# A nanobody against a PqqD family protein, mutant by mutant

The nanobody covered a surface of a PqqD family protein from Lysinibacillus pakistanensis where a strand runs through a short loop into a group of helices. This surface offered exposed backbone, several acidic side chains and patches of hydrophobic residues.

Target sequence: MKYTINNSVKLTIIEGESVLLNVDDGKYYGVDEVGTEILNLLENNEHISNIVNKIARIYNVEETKVAIDVKKFITKLNQLKLVHVHE

Starting binder: QVQLVESGGGLVRPGGSLRLSCAASGSFSIISSMGWYRQAPGKQRELVARITSSGSTDYADSVKGRFTISRDNAKNAVYLQMNSLKPEDTAVYYCNAIGDFLLPEEYWGQGTQVTVSS

Folding the sequences together gives this model.
């Protein structure tokens, strides 16, 4: 399963952190360093399972725990209309 | 919601050492930034040391070379090794974390007392 950052959303990266601006409603969302790394992987069209693997390896955390974190994060992004799903 | 649990404070003589520990639980298994602040009576809270999940560190000038911050990402734990302690290091030390991936929030521990005295 893949998620794509919506065309209405501008991602700006600042010193390892980022801001998402939804130009449709003018809302801003701050993203910390780990969330920014996940967003970078989404920009690279990575599959969710591969994102989980890469994040777990980067930060030396179990994949099962990272999978929960990534799913929570993606769910929040989807609820805020910042990403959409591809099958 | 991140919860921070500190330990390791106490009374030590000048020149001595202490090691502070702080573990985070609750929100995400990976927290982007963790660190230590301190507040002496009548003073503003000040940064002591901070470390990111990628290992980048920042130290106050007054502790550089004497204190070492480290973290264990798997445990979401941060440690402060304090060597060559001086009376002016006496303060309440607070664990701090910044995380939550999206709309990150600042979280604080309850503090642990460090007293450097004869």
């Amino acid at each position: 399963m893949k998620y794509t950052i919506n065309n209405s959303v501008k991602l700006t990266i600042i010193e390892g952190e980022s801001v998402l601006l939804n130009v449709d409603d003018g809302k801003y969302y701050g993203v910390d360093e780990v969330g920014t790394e996940i967003l970078n992987l989404l920009e690279n069209n990575e599959h969710i399972s591969n994102i989980v693997n890469k994040i777990a390896r980067i930060y030396n955390v179990e994949e099962t725990k990272v999978a929960i974190d990534v799913k929570k994060f993606i769910t929040k992004l989807n609820q805020l209309k910042l990403v959409h799903v591809h099958e | 919601q991140v919860q921070l649990v500190e330990s390791g404070g106490g009374l030590v003589r000048p020149g001595g050492s202490l090691r502070l520990s702080c573990a985070a639980s609750g929100s995400f298994s990976i927290i982007s930034s963790m660190g230590w602040y301190r507040q002496a009576p009548g003073k503003q809270r000040e940064l002591v040391a901070r470390i990111t999940s990628s290992g980048s560190t920042d130290y106050a000038d007054s502790v550089k070379g004497r204190f070492t911050i480290s973290r264990d990402n798997a445990k979401n734990a941060v440690y402060l090794q304090m060597n060559s302690l001086k009376p002016e290091d006496t303060a309440v030390y607070y664990c701090n974390a910044i995380g939550d991936f999206l709309l990150p929030e600042e979280y604080w521990g309850q503090g642990t007392q460090v007293t450097v005295s004869s």

Every structure and outcome here was computed, not measured. Numbering runs sequentially along each chain, without an antibody scheme, and all mutations were in the binder.

At the start, the binder's third binding loop (CDR3) paired its backbone with target Gly30 and Asp32 and set two side chains against target Phe73. CDR1 lay across target Val34 and Asp69, while CDR2 reached target Glu33 and Tyr59. Each mutant was compared with the best design so far, called the reference.

## Mutant 1

Isoleucine went in place of Leu102, a CDR3 residue that rested on target Phe73, Lys76 and Leu77. The predicted effect on binding was severely detrimental, and the starting design remained the reference. No reliable pose emerged, so contacts could not explain the loss. Isoleucine branches closer to the backbone than leucine, which may have fitted poorly in this version of the binder.

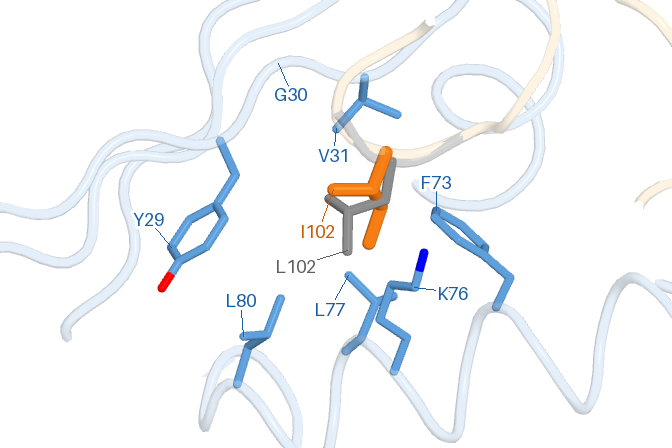
Isoleucine (orange) in place of Leu102 (gray), with target residues in blue, including Phe73, Lys76 and Leu77. Each close-up shows one of several predicted models, with close polar atoms joined by dashes; only those that persist from model to model count as bonds in the text.

## Mutant 2

This mutant had threonine in place of Ser33, which made no lasting target contact, and isoleucine in place of Ser53, which touched target Tyr59. The resulting binder was predicted to be tighter and became the reference.

Binder Ile53 reached target Val34 as well as Tyr59, while Thr33 stayed out of contact. Binder Ile30 added target Val66 and Asp69. The hydrogen bonding to target Glu33 passed from binder Ser32 to Ser54, and binder Pro104 left target Gly30. Better hydrophobic cover is a plausible cause, although neither mutation was tested alone.

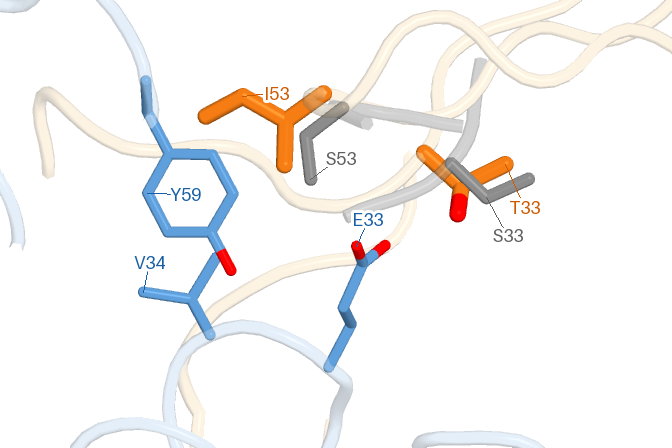
Isoleucine in place of Ser53 and threonine in place of Ser33, with target Glu33, Val34 and Tyr59.

## Mutant 3

Phenylalanine went in place of Ile53, which lay on target Val34 and Tyr59, and proline in place of Leu103, which touched target Tyr29 and paired backbones with target Gly30. By prediction, these mutations likely made a far looser binder, and they were dropped. The complex could not be modelled confidently. Proline has no amide hydrogen and may have disrupted the backbone pairing, though the bulkier phenylalanine could also have been responsible.

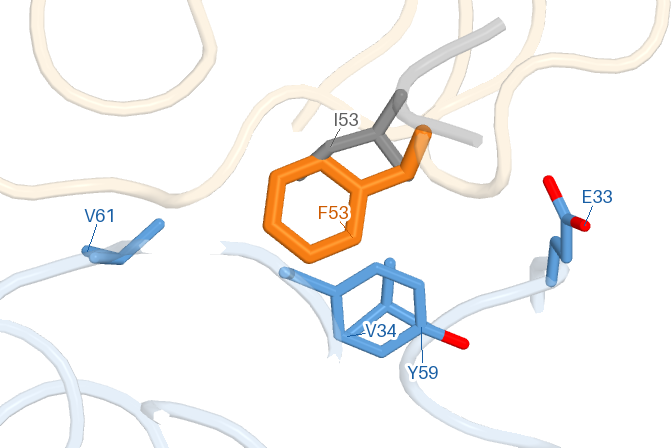
Phenylalanine in place of Ile53, with target Glu33, Val34, Tyr59 and Val61.

## Mutant 4

Alanine went in place of Ser32 and threonine in place of Ser54. These serines had hydrogen-bonded to target Asp32 and Glu33, respectively. For this pair, the computed verdict was about neutral, and the reference stood. Binder Ala32 still touched target Asp32, and binder Thr54 leaned on target Tyr59. Apparently the two hydrogen bonds were dispensable, or the new packing offset their loss.

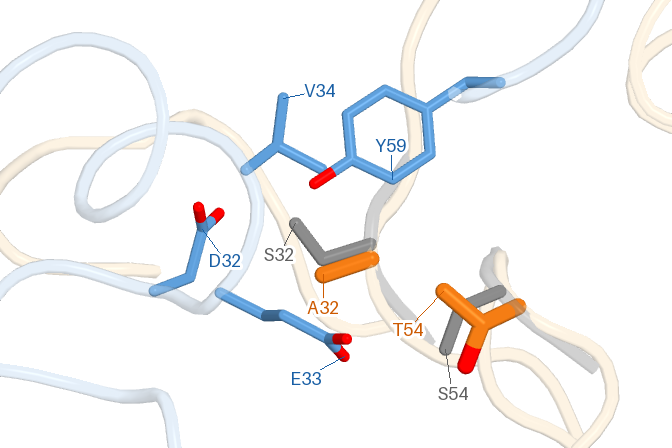
Alanine in place of Ser32 and threonine in place of Ser54, with target Asp32, Glu33 and Tyr59.

## Mutant 5

Glycine went in place of Pro104, which sat against target Asp32. This variant was expected to bind less tightly than the reference and was not kept. Binder Gly104 held no steady contact with the target. Proline's ring probably supplied both a packing surface and a restraint on CDR3, and glycine offers neither.

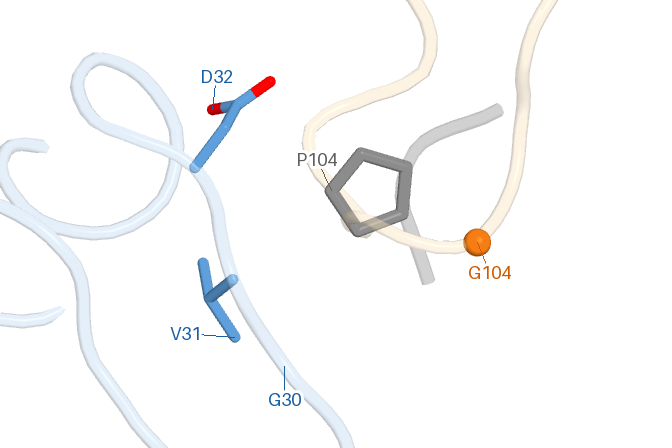
Glycine in place of Pro104, with target Gly30, Val31 and Asp32.

## Mutant 6

In CDR1, isoleucine went in place of Phe28, which touched target Asp69 and Lys72, and threonine in place of Ile30, which touched target Val34, Val66 and Asp69. Together they made predicted binding much worse and were discarded.

Binder Ile28 only grazed target Asp69. Binder Thr30 kept its backbone hydrogen bond to that aspartate but packed only against target Val34. A new hydrogen bond from binder Ser29 to the backbone of target Lys65 apparently could not repay the lost packing.

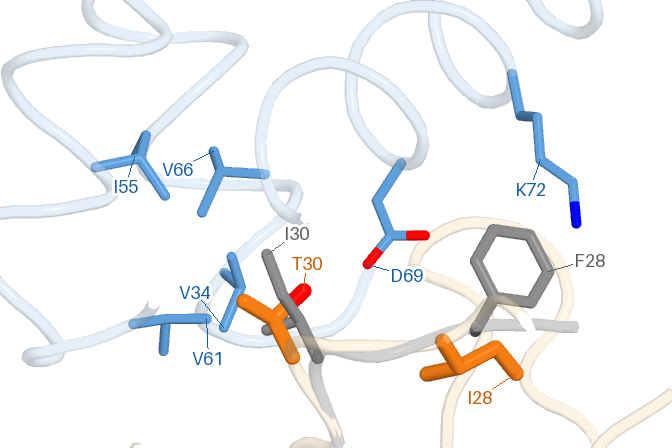
Threonine in place of Ile30 and isoleucine in place of Phe28, with target Val34, Val66, Asp69 and Lys72.

## Mutant 7

Aspartate went in place of Pro104, the neighbor of target Asp32. The modelled effect on binding was detrimental, so proline stayed. Binder Asp104 found no stable partner. Binder Leu102 lost target Leu77, and binder Leu103 shifted from target Tyr29 to Gly30 and Val31. Charge repulsion may have contributed, but since glycine also fared worse, loss of the proline ring is the simpler inference.

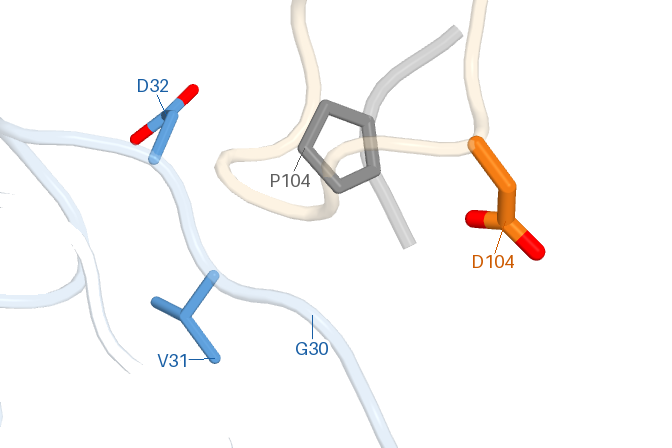
Aspartate in place of Pro104, with target Gly30, Val31 and Asp32.

## Mutant 8

Arginine went in place of Ile30 and lysine in place of Ile53. Both isoleucines had touched target Val34, with the first also on target Val66 and Asp69 and the second on Tyr59. The resulting binder was predicted to be far looser and was set aside. No dependable pose was found. Although the target has acidic residues nearby, long charged side chains probably suited this hydrophobic patch poorly, at one position or both.

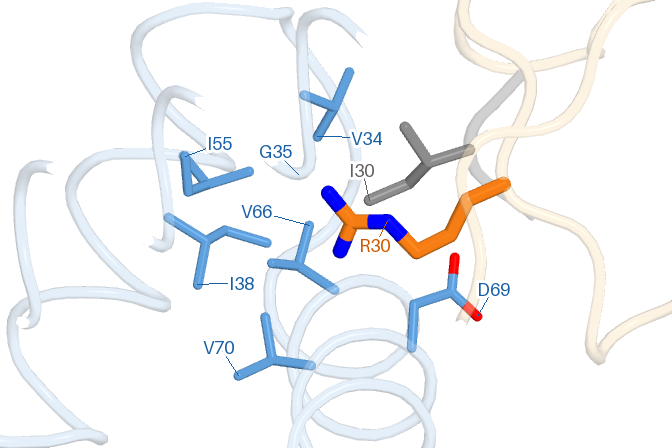
Arginine in place of Ile30, laid onto the earlier design's pose, with target Val34, Ile55, Val66 and Asp69.

## Mutant 9

This mutant combined tyrosine in place of Ser32 with aspartate in place of Pro104. Both old residues had contacted target Asp32. The prediction indicated a far looser binder, and the reference was unchanged.

Binder Tyr32 settled on target Val34, which binder Ile30 no longer touched, and CDR3 shifted much as in mutant 7. Aspartate alone had cost less, so tyrosine seems to have added harm, perhaps by displacing the isoleucine.

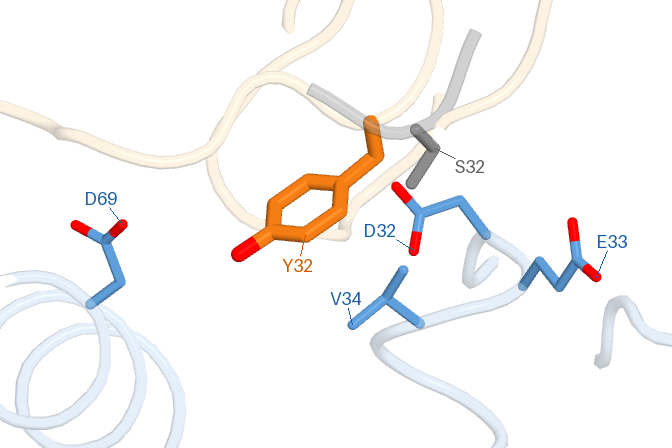
Tyrosine in place of Ser32, with target Asp32, Glu33, Val34 and Asp69.

## Mutant 10

Phenylalanine went in place of Ser32, which had packed against and hydrogen-bonded to target Asp32. The computed verdict was unfavorable, and serine stayed. The ring touched target Glu17, Asp32 and Glu33 but made no hydrogen bond. Alanine had been tolerated in mutant 4, so the likelier problem was a bulky nonpolar group among carboxylates that prefer water.

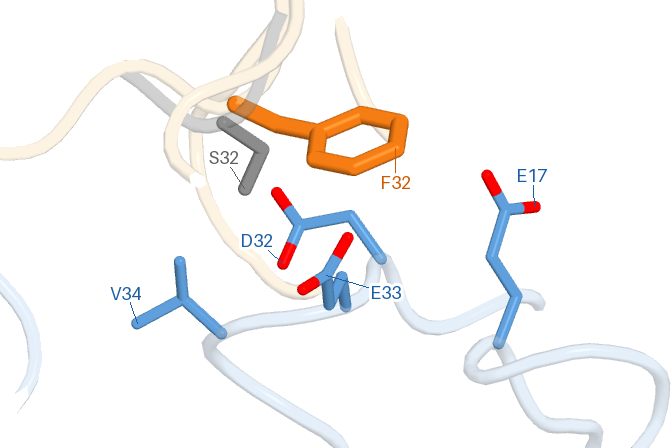
Phenylalanine in place of Ser32, with target Glu17, Asp32 and Glu33.

## Mutant 11

Tyrosine went in place of Phe28, which lay on target Asp69 and Lys72, and isoleucine in place of Leu102, which by now touched target Tyr29, Phe73, Lys76 and Leu77. This variant was expected to bind more tightly and became the reference.

Binder Tyr28 kept the same partners, binder Ile102 exchanged target Leu77 for Val31, and binder Ser32 gained a hydrogen bond to the backbone of target Val34. The same isoleucine had fared very badly in mutant 1, so its effect apparently depended on Tyr28, the mutations from mutant 2, or both. Neither new mutation can take the credit alone.

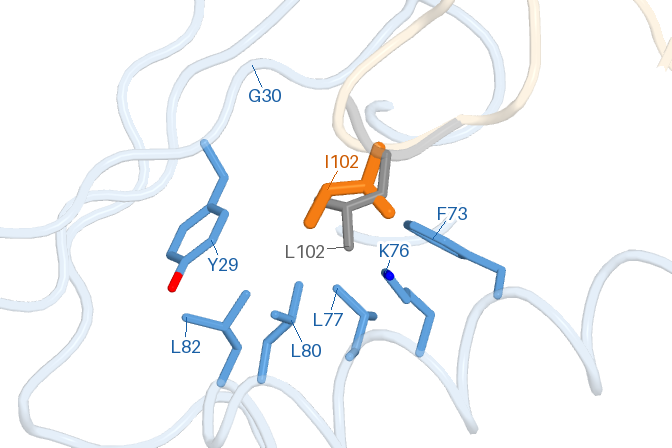
Isoleucine in place of Leu102, with target Tyr29, Phe73, Lys76 and Leu77.

## Mutant 12

Threonine went in place of Ser29, which touched target Lys65 and hydrogen-bonded through its backbone to target Asp69. Tyrosine went in place of Gly99, which only brushed target Asp32. The pair made modelled binding much worse and was dropped.

Binder Thr29 scarcely reached target Asp69, and binder Tyr99 found no steady partner. Binder Ser32 and Phe101 each lost a hydrogen bond. Either larger side chain could have distorted its loop.

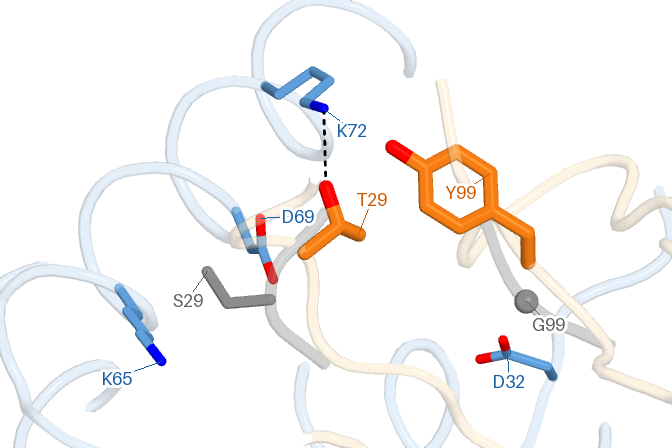
Threonine in place of Ser29 and tyrosine in place of Gly99, with target Asp32, Lys65 and Asp69.

## Mutant 13

Glycine went in place of Asp100, a CDR3 residue in glancing contact with target Asp32. The predicted effect on binding was favorable, and this mutant became the reference.

The contacts did not explain the gain. Binder Gly100 was equally peripheral, binder Tyr28 lost its packing on target Asp69 and Lys72, and binder Phe101 lost target Ile38. Removing a negative charge near target Asp32 may have eased repulsion, or glycine may have relaxed the loop.

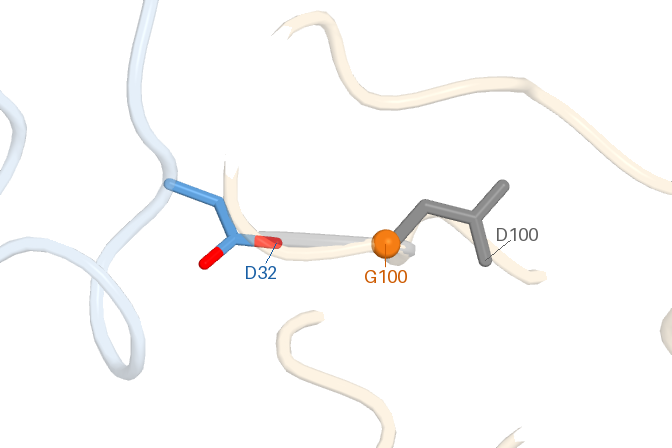
Glycine in place of Asp100, with target Asp32.

## Mutant 14

Serine went in place of Ile102, which nestled among target Tyr29, Val31, Phe73 and Lys76. The resulting binder was computed to be far looser, so isoleucine stayed. Binder Ser102 touched target Val31 and Asp32 and hydrogen-bonded to the latter's backbone, but it left both aromatic rings and the lysine. A small polar side chain probably could not fill this largely hydrophobic site.

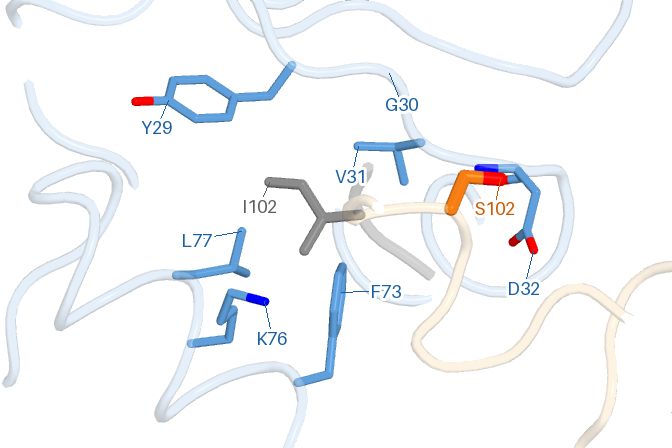
Serine in place of Ile102, with target Tyr29, Val31, Asp32, Phe73 and Lys76.

## Mutant 15

Phenylalanine went in place of Tyr28, now only skimming target Asp69, and leucine in place of Ile53, which covered target Val34 and Tyr59. By prediction, they likely made a far looser binder, and neither was kept.

Both positions retained their partners, although binder Ser32 lost its hydrogen bond to the backbone of target Val34. That small difference hardly explains so large a drop. The missing hydroxyl, the altered branching or both may have mattered.

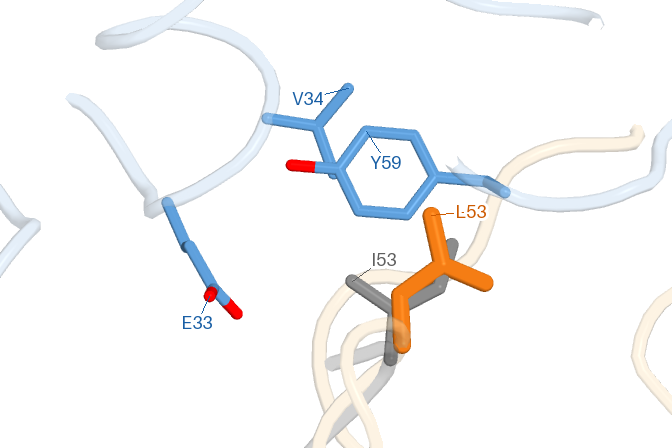
Leucine in place of Ile53, with target Glu33, Val34 and Tyr59.

## Mutant 16

Asparagine went in place of Phe101, which touched target Val34, Gly35, Asp69 and Phe73 while its backbone hydrogen-bonded to target Asp32. This variant was expected to bind about as well as the reference, which was retained.

Binder Asn101 kept the backbone bonds and still touched target Gly35 and Phe73, and binder Gly100 gained a backbone hydrogen bond to target Asp32. This position may have worked mainly through its backbone, or the added bond may have compensated for the ring.

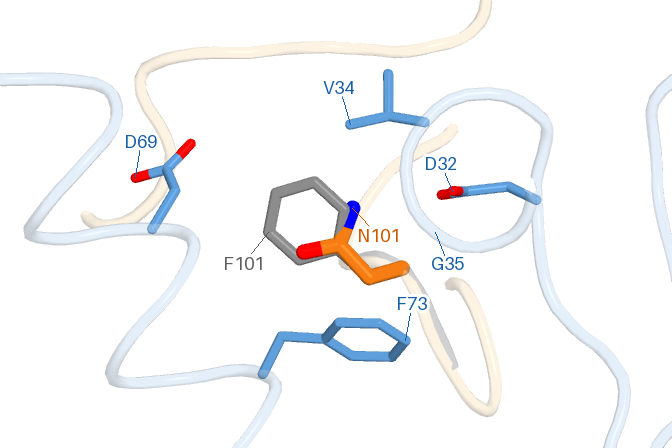
Asparagine in place of Phe101, with target Asp32, Val34, Gly35, Asp69 and Phe73.

## Mutant 17

Tyrosine went in place of Ser29, which contacted target Lys65 and Asp69, and glutamine in place of Pro104, which rested on target Asp32. They made predicted binding worse and were discarded.

Binder Tyr29 added target Ile68, but binder Gln104 merely brushed target Gly30, and binder Leu103 lost target Tyr29. The result fits the earlier costs of removing proline, though tyrosine's share is unknown.

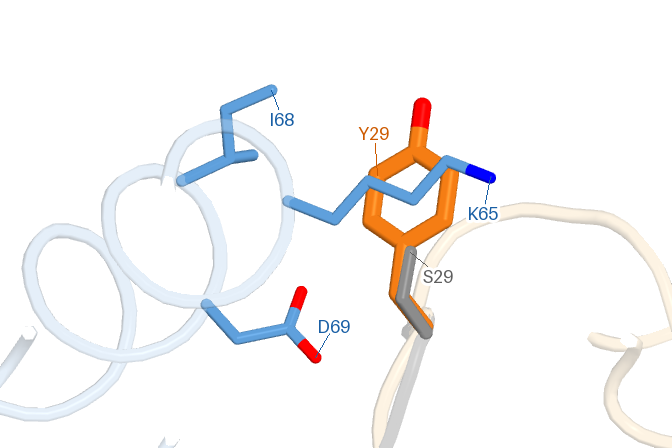
Tyrosine in place of Ser29, with target Lys65, Ile68 and Asp69.

## Mutant 18

Tyrosine went in place of Ser32, which hydrogen-bonded to target Asp32 and Val34, and serine in place of Leu103, which lay on target Tyr29. The computed effect on binding was detrimental, and the reference stood.

Binder Tyr32 hydrogen-bonded to target Glu17 instead and touched target Asp32 and Glu33. Binder Ser103 kept the backbone pairing with target Gly30 but lost target Tyr29, and binder Ile102 lost target Lys76. Added bulk at one position and reduced packing at the other are both plausible causes.

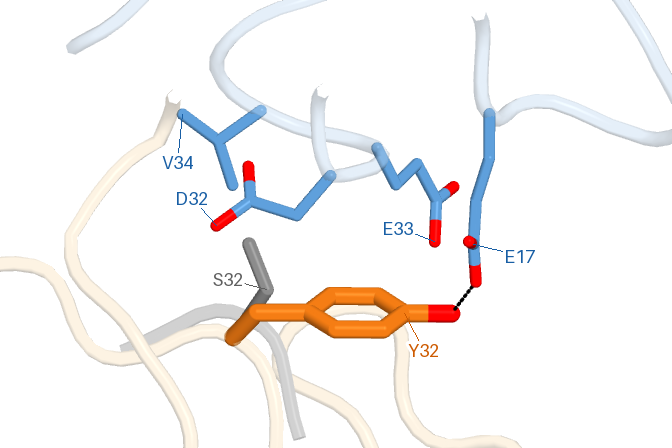
Tyrosine in place of Ser32, with target Glu17, Asp32, Glu33 and Val34.

## Mutant 19

Leucine went in place of Ile30, which sat on target Val34, Val66 and Asp69, and histidine in place of Gly100, which hardly met target Asp32. The resulting binder was predicted to be looser and was not kept.

Binder Leu30 added target Ile55, Tyr59 and Val61, binder His100 remained peripheral, and binder Ile102 lost target Lys76. Touching more residues need not mean fitting better, and histidine may also have removed useful flexibility.

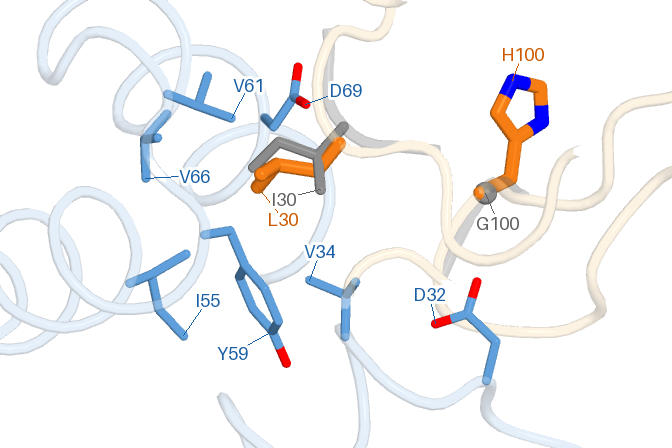
Leucine in place of Ile30 and histidine in place of Gly100, with target Asp32, Val34, Tyr59 and Val66.

## The final design

The best design was mutant 13, predicted to bind far better than the start and modelled with a confident interface. It carried tyrosine in place of Phe28, threonine in place of Ser33, isoleucine in place of Ser53, glycine in place of Asp100 and isoleucine in place of Leu102.

Final binder: QVQLVESGGGLVRPGGSLRLSCAASGSYSIISTMGWYRQAPGKQRELVARITISGSTDYADSVKGRFTISRDNAKNAVYLQMNSLKPEDTAVYYCNAIGGFILPEEYWGQGTQVTVSS

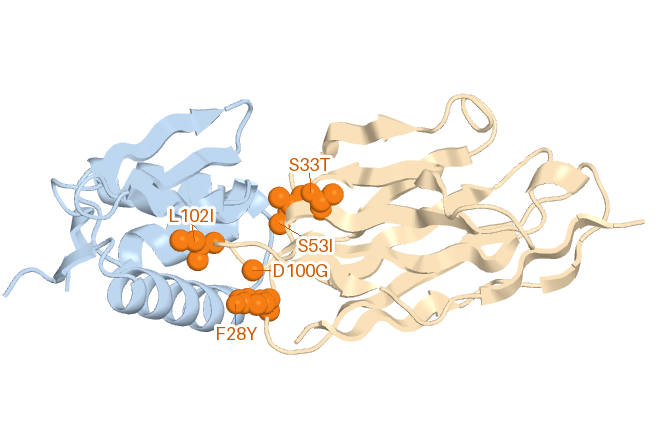
The final complex, with the target pale blue, the binder pale orange and side chains that differ from the start as orange spheres.

## What this target wants

The predictions favored aliphatic side chains on two patches: binder Ile30 and Ile53 around target Val34, Tyr59 and Val66, and binder Ile102 among target Tyr29, Val31 and Phe73. Exchanges between leucine and isoleucine were not safely conservative, and at position 102 the outcome depended on the rest of the binder.

The favored designs also held backbone hydrogen bonds from binder positions 101 and 103 to target Asp32 and Gly30, and from binder positions 29 and 30 to target Asp69. Position 101 accepted phenylalanine or asparagine. Near target Asp32, the predictions preferred a binder with a small residue at 32, glycine at 100 and proline at 104.

They disfavored aromatic bulk at binder position 32, serine at 102 and every tested replacement of Pro104. On the less certain evidence of paired mutations, they also argued against positive charges at 30 and 53, proline or serine at 103, and tyrosine at 99.